Shaping a minibinder for a bacterial tyrosine phosphatase

How does a small helical protein hold on to a surface where greasy side chains lie among arginines? Covering nonpolar groups is usually favorable, but covering a charge costs energy unless something replaces the water around it. That is the problem posed by this site on the low molecular weight protein-tyrosine-phosphatase of Tepidiphilus.

The target sequence: MSLPFHSLLTVCTGNICRSPAAEALLRARLPQTFRVGSAGLGALVGQSMDETTRRVMQRRTGVDHPNHRAQQLVEPILRAFELILVAEAAQRDEILGRWPFVRGRVFLITQWTDRSDVIDPYRQPEEIHEQCLIQVETAVESWASRLGVK

The starting binder, 70 residues long: MSDDDDISREEFESRLGRLLPALPALSDEEAEELRRDVREQVKDSPEYEEAVEEVFERAKARREARRRAA

Modelled complex:
């Protein structure tokens, strides 16, 4: 039976590194009954996933996200999802301040690991992208476990 | 920033009440942590805080019932 709560939106700033990686890994890990998307608070609208982030994700997990196009977080997108997962605590605070109707449903991607901000790898060396992906992979598994997915 | 974007206490309670059943594998400690996080998001709204307590108490009872049935 499908879970009663099965739509997740991941959010970072640009929507080309952290949130599309979390989106792709959640989609790959969760049953098809889950709807997963991503958006950015200052999105590089229309851009594909950052090439270094994408390459590191593929190498580490075998998962790709070739059709990703960055989109700006706006109210209609936010209303379409029940669970909002953010890369940074400041992003949670911004969303709650702008759209109070989501109170109670906005959490860190790292909620069940160490509750740290996910490191922003944009324009950083490949090693930083690897650290980011380690955080996101571990976080995705922690969410899948709590959602009851084996 | 406008309070016009807020939802009713009843709608908030309904949405929150769907979240916890979706997380059936939370430990009691993790559920308590989540309760505190949700409380913080609504800290200036006493009726939302009351709803948080009610939802989390019901969810705790469901987790205990599932453990007995397993």
């Amino acid at each position: 039976m499908s879970l009663p709560f099965h739509s997740l939106l991941t959010v970072c700033t640009g929507n080309i590194c952290r949130s599309p990686a979390a989106e792709a890994l959640l989609r790959a890990r969760l049953p098809q009954t889950f709807r997963v998307g991503s958006a950015g608070l200052g999105a590089l609208v229309g851009q594909s996933m950052d090439e270094t982030t994408r390459r590191v994700m593929q190498r580490r997990t075998g998962v790709d996200h070739p059709n990703h196009r960055a989109q700006q977080l706006v109210e209609p997108i936010l209303r379409a999802f029940e669970l909002i997962l953010v890369a940074e605590a400041a992003q949670r605070d911004e969303i709650l301040g702008r759209w109070p109707f989501v109170r109670g449903r906005v959490f860190l991607i790292t909620q069940w690991t160490d509750r740290s901000d996910v490191i922003d790898p944009y324009r950083q060396p490949e090693e930083i992208h690897e650290q980011c992906l380690i955080q996101v992979e571990t976080a995705v598994e922690s969410w899948a476990s709590r959602l009851g997915v084996k | 920033m406008s309070d016009d974007d807020d939802i009713s206490r009843e709608e908030f309670e309904s949405r929150l009440g769907r979240l916890l059943p979706a997380l059936p594998a939370l430990s009691d400690e993790e559920a308590e942590e989540l309760r505190r996080d949700v409380r913080e998001q609504v800290k200036d709204s006493p009726e939302y805080e009351e709803a948080v307590e009610e939802v989390f108490e019901r969810a705790k009872a469901r987790r205990e019932a599932r453990r007995r049935a397993a």

All structures and binding effects here are inferred by computation, not observed. Every swap is made in the binder, and each design is compared with the template, meaning the best design so far.

Q: In helix 2, the binder's Leu34 rests against the target's Phe107 and Trp112. What does L34M do?

A: It is predicted to be beneficial and enters the template. Methionine keeps both partners, though the binder's Pro24 loses the target's Leu147. The flexible side chain may fit the aromatic rings better.

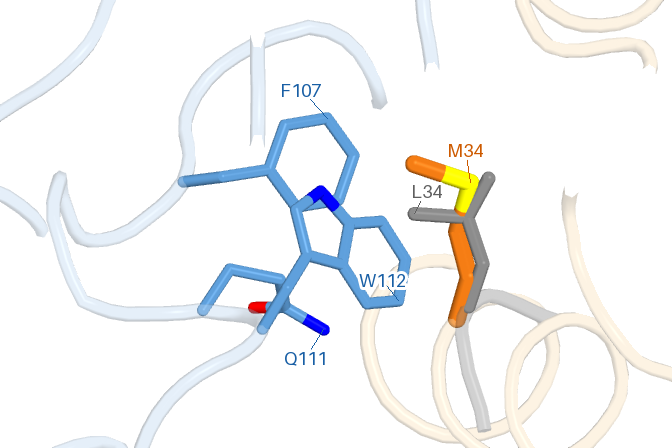
L34M beside the target's Phe107 and Trp112, with the old side chain gray, the new one orange and target residues blue. Dashes in these pictures mark polar contacts in a single prediction; some don't hold up in repeat predictions, and the text doesn't count them.

Q: In helix 1, Arg18 forms a salt bridge with the target's Glu82 and hydrogen bonds to its backbone at Leu3 and Pro4. Leu19 lies against the target's Phe5 and Phe107. What about R18A with L19I?

A: Predicted binding is weaker. Ala18 only grazes Phe5, while Ile19 keeps Phe5 but trades Phe107 for the target's Arg105. Either the polar or the aromatic loss could be responsible.

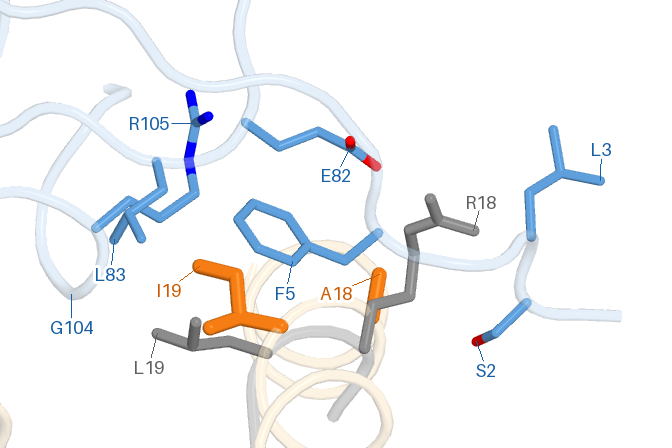
R18A and L19I near the target's Phe5, Glu82 and Arg105.

Q: Suppose R18A comes instead with A25G and E30D. Ala25, in a loop, touches the target's Arg146, and Glu30, in helix 2, pairs with that arginine and leans on the target's Trp112. What then?

A: This design ranks higher, and all three swaps carry forward. Gly25 makes a backbone-to-backbone hydrogen bond with Arg146, Asp30 preserves glutamate's contacts, and Pro24 regains the target's Leu147. No one swap can take the credit, but Arg18 appears dispensable, which casts suspicion on L19I in the previous design.

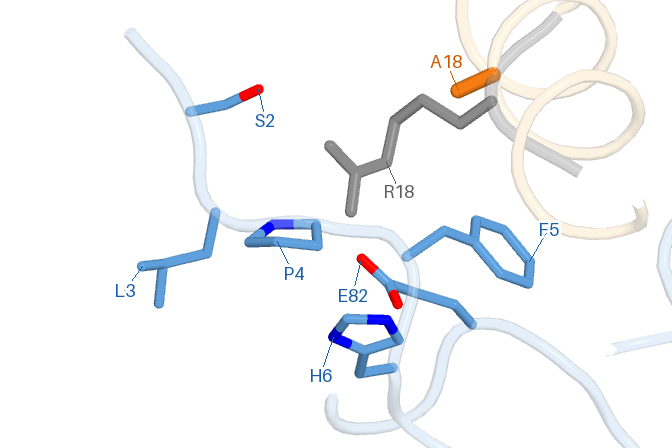
R18A near the target's Leu3, Pro4, Phe5 and Glu82.

Q: Ala18 grazes the target's Phe5. In helix 2, Glu33 and Asp37 both pair with the target's Arg115, and Asp37 hydrogen bonds to its Gln111. How do A18K, E33D and D37K fare?

A: The design ranks far lower, and no reliable bound structure emerges. Placing lysine where an acid faced Arg115 is a plausible cause, though the swaps cannot be separated.

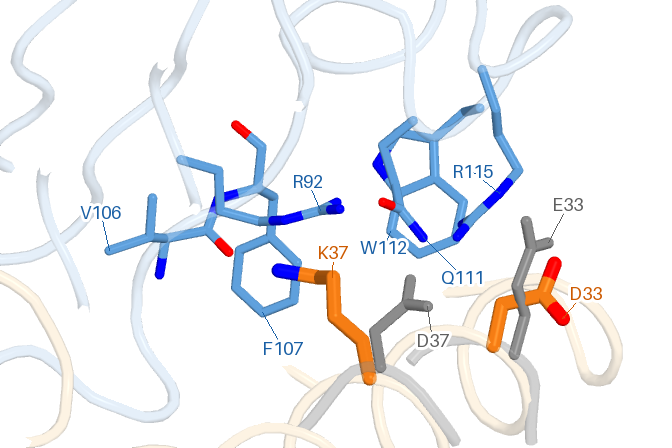
E33D and D37K, overlaid on the template's pose, near the target's Gln111 and Arg115.

Q: Leu16, in helix 1, only brushes the target's Gly104. Does L16Q matter?

A: Predicted affinity is lower. Glutamine sits closer to Gly104, but the binder's Leu19 and Leu23 lose the target's Phe107 and Trp143, respectively. Leucine here may support the binder's own packing.

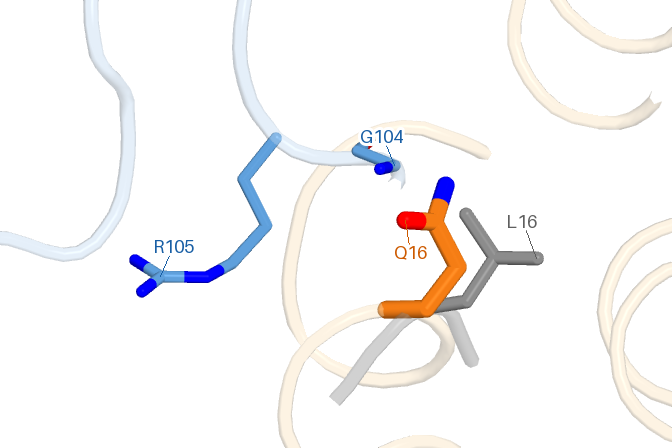
L16Q beside the target's Gly104 and Arg105.

Q: In the loop after helix 1, Leu23 nestles against the target's Trp143, Arg146 and Leu147, and Leu26 covers its Trp112 and Arg146. What follows from L23I with L26E?

A: The pair is predicted to be deleterious. Ile23 adds the target's Phe5 and Trp112 but leaves Arg146, Glu26 finds no stable partner, and the binder's Leu19, Ala22 and Pro24 all shed contacts. A nearby arginine, it seems, does not guarantee an acid a salt bridge.

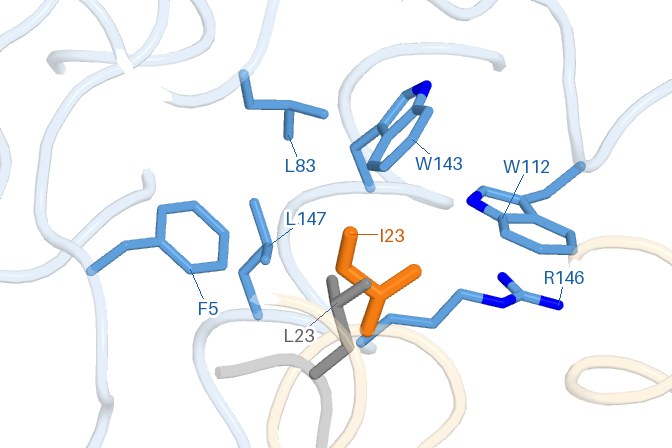
L23I among the target's Phe5, Trp112, Trp143, Arg146 and Leu147.

Q: Met1 has no lasting target contact, while Asp6 and Glu33 form salt bridges with the target's Arg103 and Arg115, respectively. What happens with M1I, D6V and E33Q?

A: The set is predicted to be neutral, so the template stays. Ile1 skims the target's Gly97 and Pro100, Val6 skims Arg103, and Gln33 lies against Arg115. Both bridges may be too exposed to contribute much.

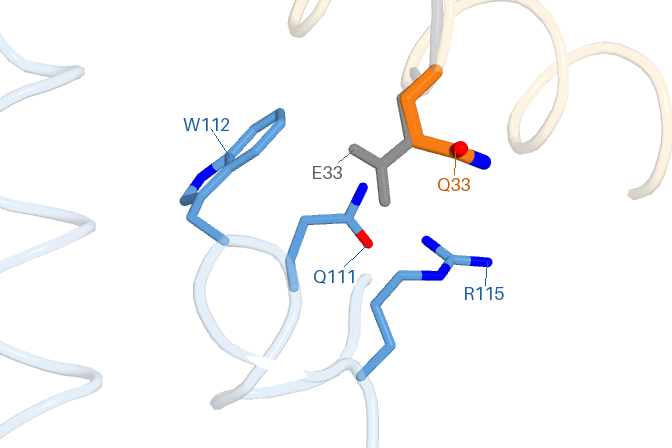
E33Q near the target's Gln111, Trp112 and Arg115.

Q: Phe12, in helix 1, leans on the target's Arg103, and Leu23 occupies the patch by its Trp143. What about F12Y with L23F?

A: Predicted binding is much weaker. Tyr12 hydrogen bonds to the backbone of Arg103 and Phe23 keeps leucine's partners, but the binder's Leu19 loses the target's Phe107. The contacts hardly explain so large a drop, though the bulkier ring at 23 may strain the fit.

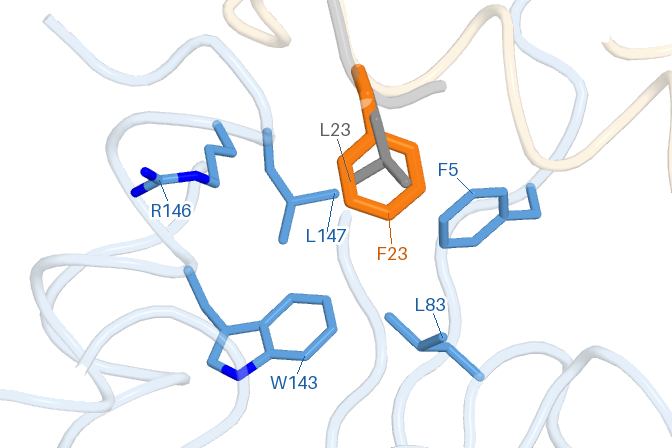
L23F beside the target's Trp143, Arg146 and Leu147.

Q: Leu19 and Leu23 cover the target's aromatic surface. Gln41, in helix 2, touches the target's Leu96 and hydrogen bonds to its backbone at Gly104 and Val106. How do L19F, L23E and Q41E fare?

A: The design ranks far lower, with no trustworthy placement on the target. Likely liabilities include crowding at 19, a buried charge at 23, and the loss of a hydrogen-bond donor at 41.

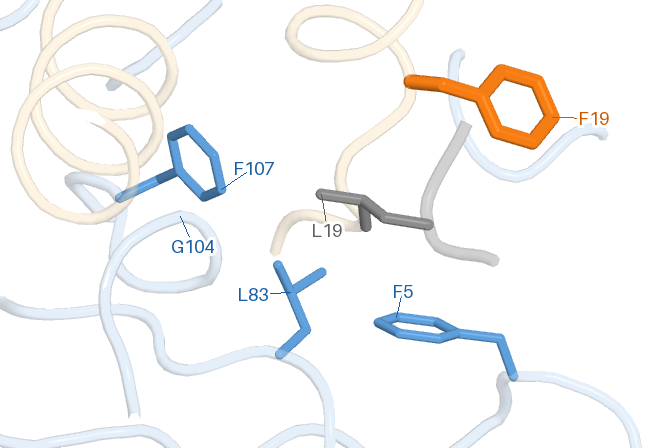
L19F, overlaid on the template's pose, near the target's Phe5 and Phe107.

Q: Asp5, in the binder's N-terminal loop, grazes the target's Pro100 and Phe101, and Pro24 touches its Leu147. What do D5I and P24A do?

A: The design is predicted to bind more weakly. Ile5 adds no packing, Ala24 loses Leu147, and the binder's Asp6, Leu19 and Leu23 each lose a partner. Proline's rigidity may help shape its loop.

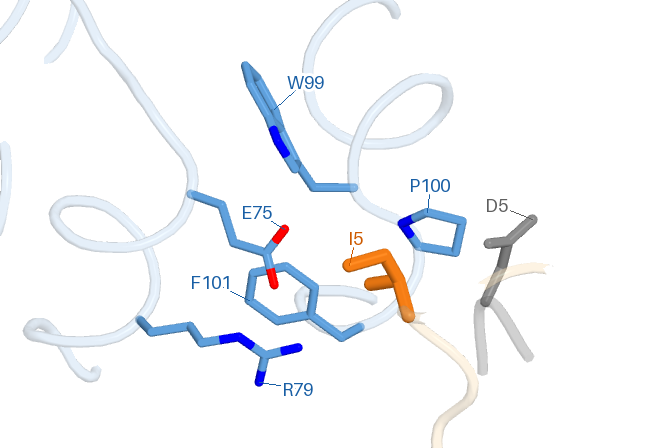
D5I near the target's Pro100 and Phe101.

Q: Take the same Asp5, along with Pro21 in helix 1, which makes no lasting target contact. What about D5G with P21A?

A: Predicted affinity is higher, and both swaps join the template. Gly5 merely skims the target's Arg79 and Phe101, and Ala21 stays clear, so contacts do not explain the gain. Alanine may simply suit the helix better.

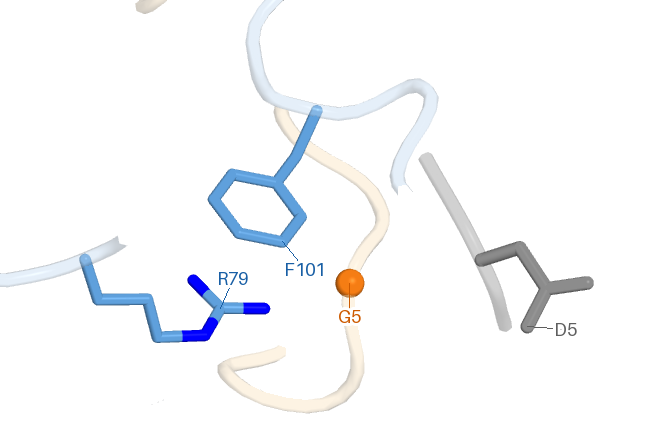
D5G near the target's Arg79 and Phe101, with the old binder overlaid on the new pose.

Q: Leu16 brushes the target's Gly104, Asp30 engages its Trp112 and Arg146, and Asp37 its Gln111 and Arg115. What comes of L16F, D30K and D37H?

A: They are predicted to be strongly deleterious, and the complex cannot be modelled with confidence. Removing two acids that face arginines probably hurts, especially with lysine replacing one, though Phe16 may contribute.

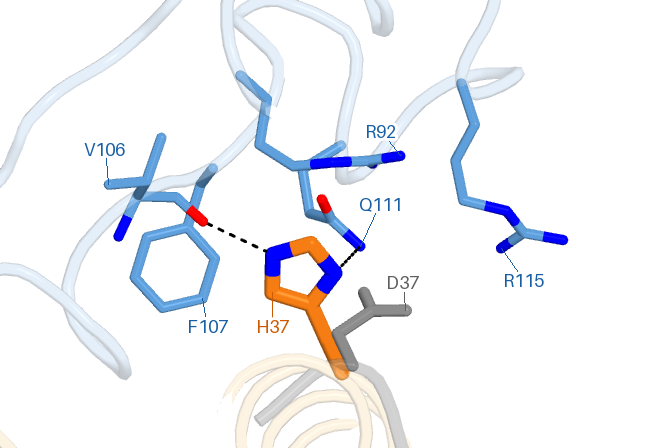
D37H near the target's Gln111 and Arg115.

Q: Ser8, just before helix 1, has no regular contact with the target. Does S8T change anything?

A: Predicted binding is about the same, and the swap is not kept. Threonine is chemically similar and also stays off the target.

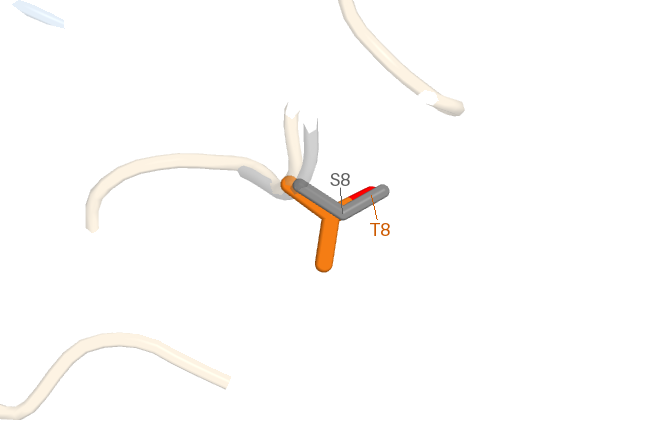
S8T, with no target residue close enough to draw.

Q: Leu26 covers the target's Trp112 and Arg146. What does L26Q do alone?

A: The design ranks lower. Glutamine scarcely reaches either partner. This isolated swap suggests that the tryptophan ring and the arginine's hydrocarbon stem favor a nonpolar neighbor.

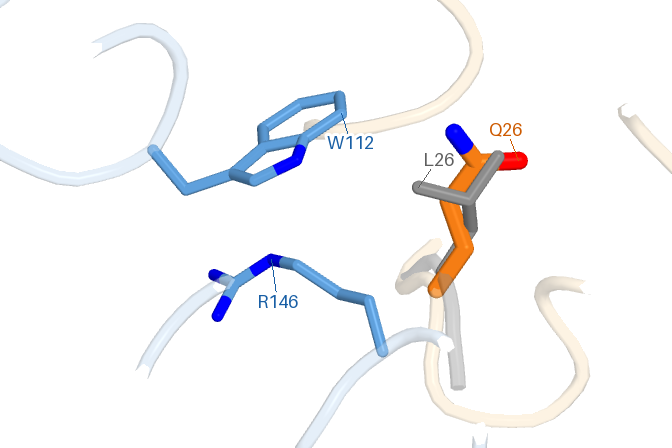
L26Q beside the target's Trp112 and Arg146.

Q: Leu26 and Asp30 share the target's Trp112 and Arg146, while Ser45, in the loop after helix 2, hydrogen bonds to its Arg103. What about L26A, D30A and S45L?

A: Predicted affinity is much lower. Ala26 loses both partners, Ala30 keeps only Trp112, and Leu45 lies on Arg103 without the hydrogen bond. The binder's Gly25 also loses its bond to Arg146, so the grip around that arginine seems to loosen.

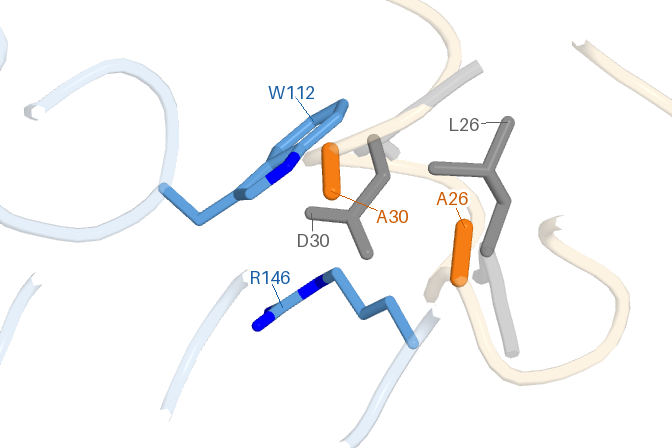
L26A and D30A beside the target's Trp112 and Arg146.

Q: Leu23 sits by the target's Trp143, Asp30 pairs with its Arg146, and Ser45 bonds to its Arg103. How do L23W, D30L and S45Q fare?

A: The design is predicted to bind far more weakly. Trp23 reaches the target's Leu83 and hydrogen bonds to the Arg146 backbone, but Leu30 cannot form the salt bridge and Gln45 only grazes Arg103. The binder's Leu19, Gly25 and Leu26 lose contacts too, perhaps displaced by the large ring.

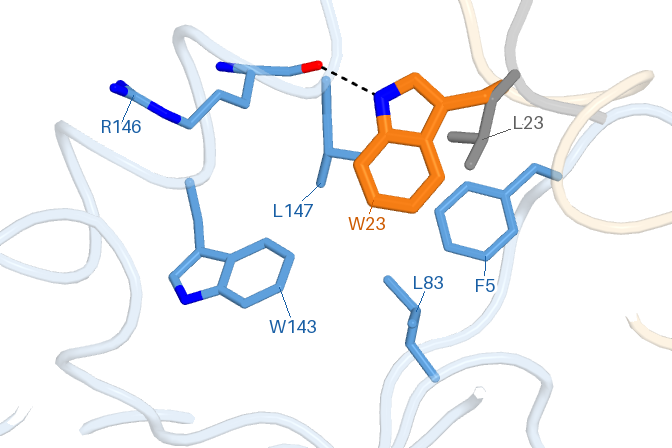
L23W near the target's Leu83, Trp143, Arg146 and Leu147, with the old binder overlaid on the new pose.

The best design carries D5G, R18A, P21A, A25G, E30D and L34M. It ranks far higher than the start, with a confidently modelled interface.

Its sequence: MSDDGDISREEFESRLGALLAALPGLSDEDAEEMRRDVREQVKDSPEYEEAVEEVFERAKARREARRRAA

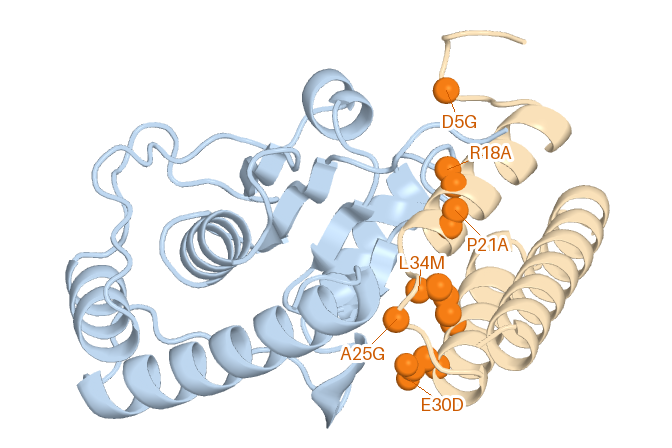
The final complex, with the target pale blue, the binder pale orange and side chains that differ from the start as orange spheres.

What, then, does this target want? The predictions favor flexible or moderately sized nonpolar side chains over its Phe5, Phe107, Trp112, Trp143 and Leu147: leucine at binder positions 19, 23 and 26, and methionine at 34, with Pro24 and Val38 alongside and Leu16 in support. Around that patch, they favor acids at 30 and 37, facing the target's Arg146 and Arg115. The binder's Gly25 and Gln41 bond to the target's backbone, and Ser45 to its Arg103, while the charges at binder positions 6, 18 and 33 appear expendable.

The predictions disfavor glutamine at 16 or 26. They also argue against aromatic rings at 19 or 23, acids in the greasy patch, and lysines facing the target's arginines, although those swaps appear only in combination with others.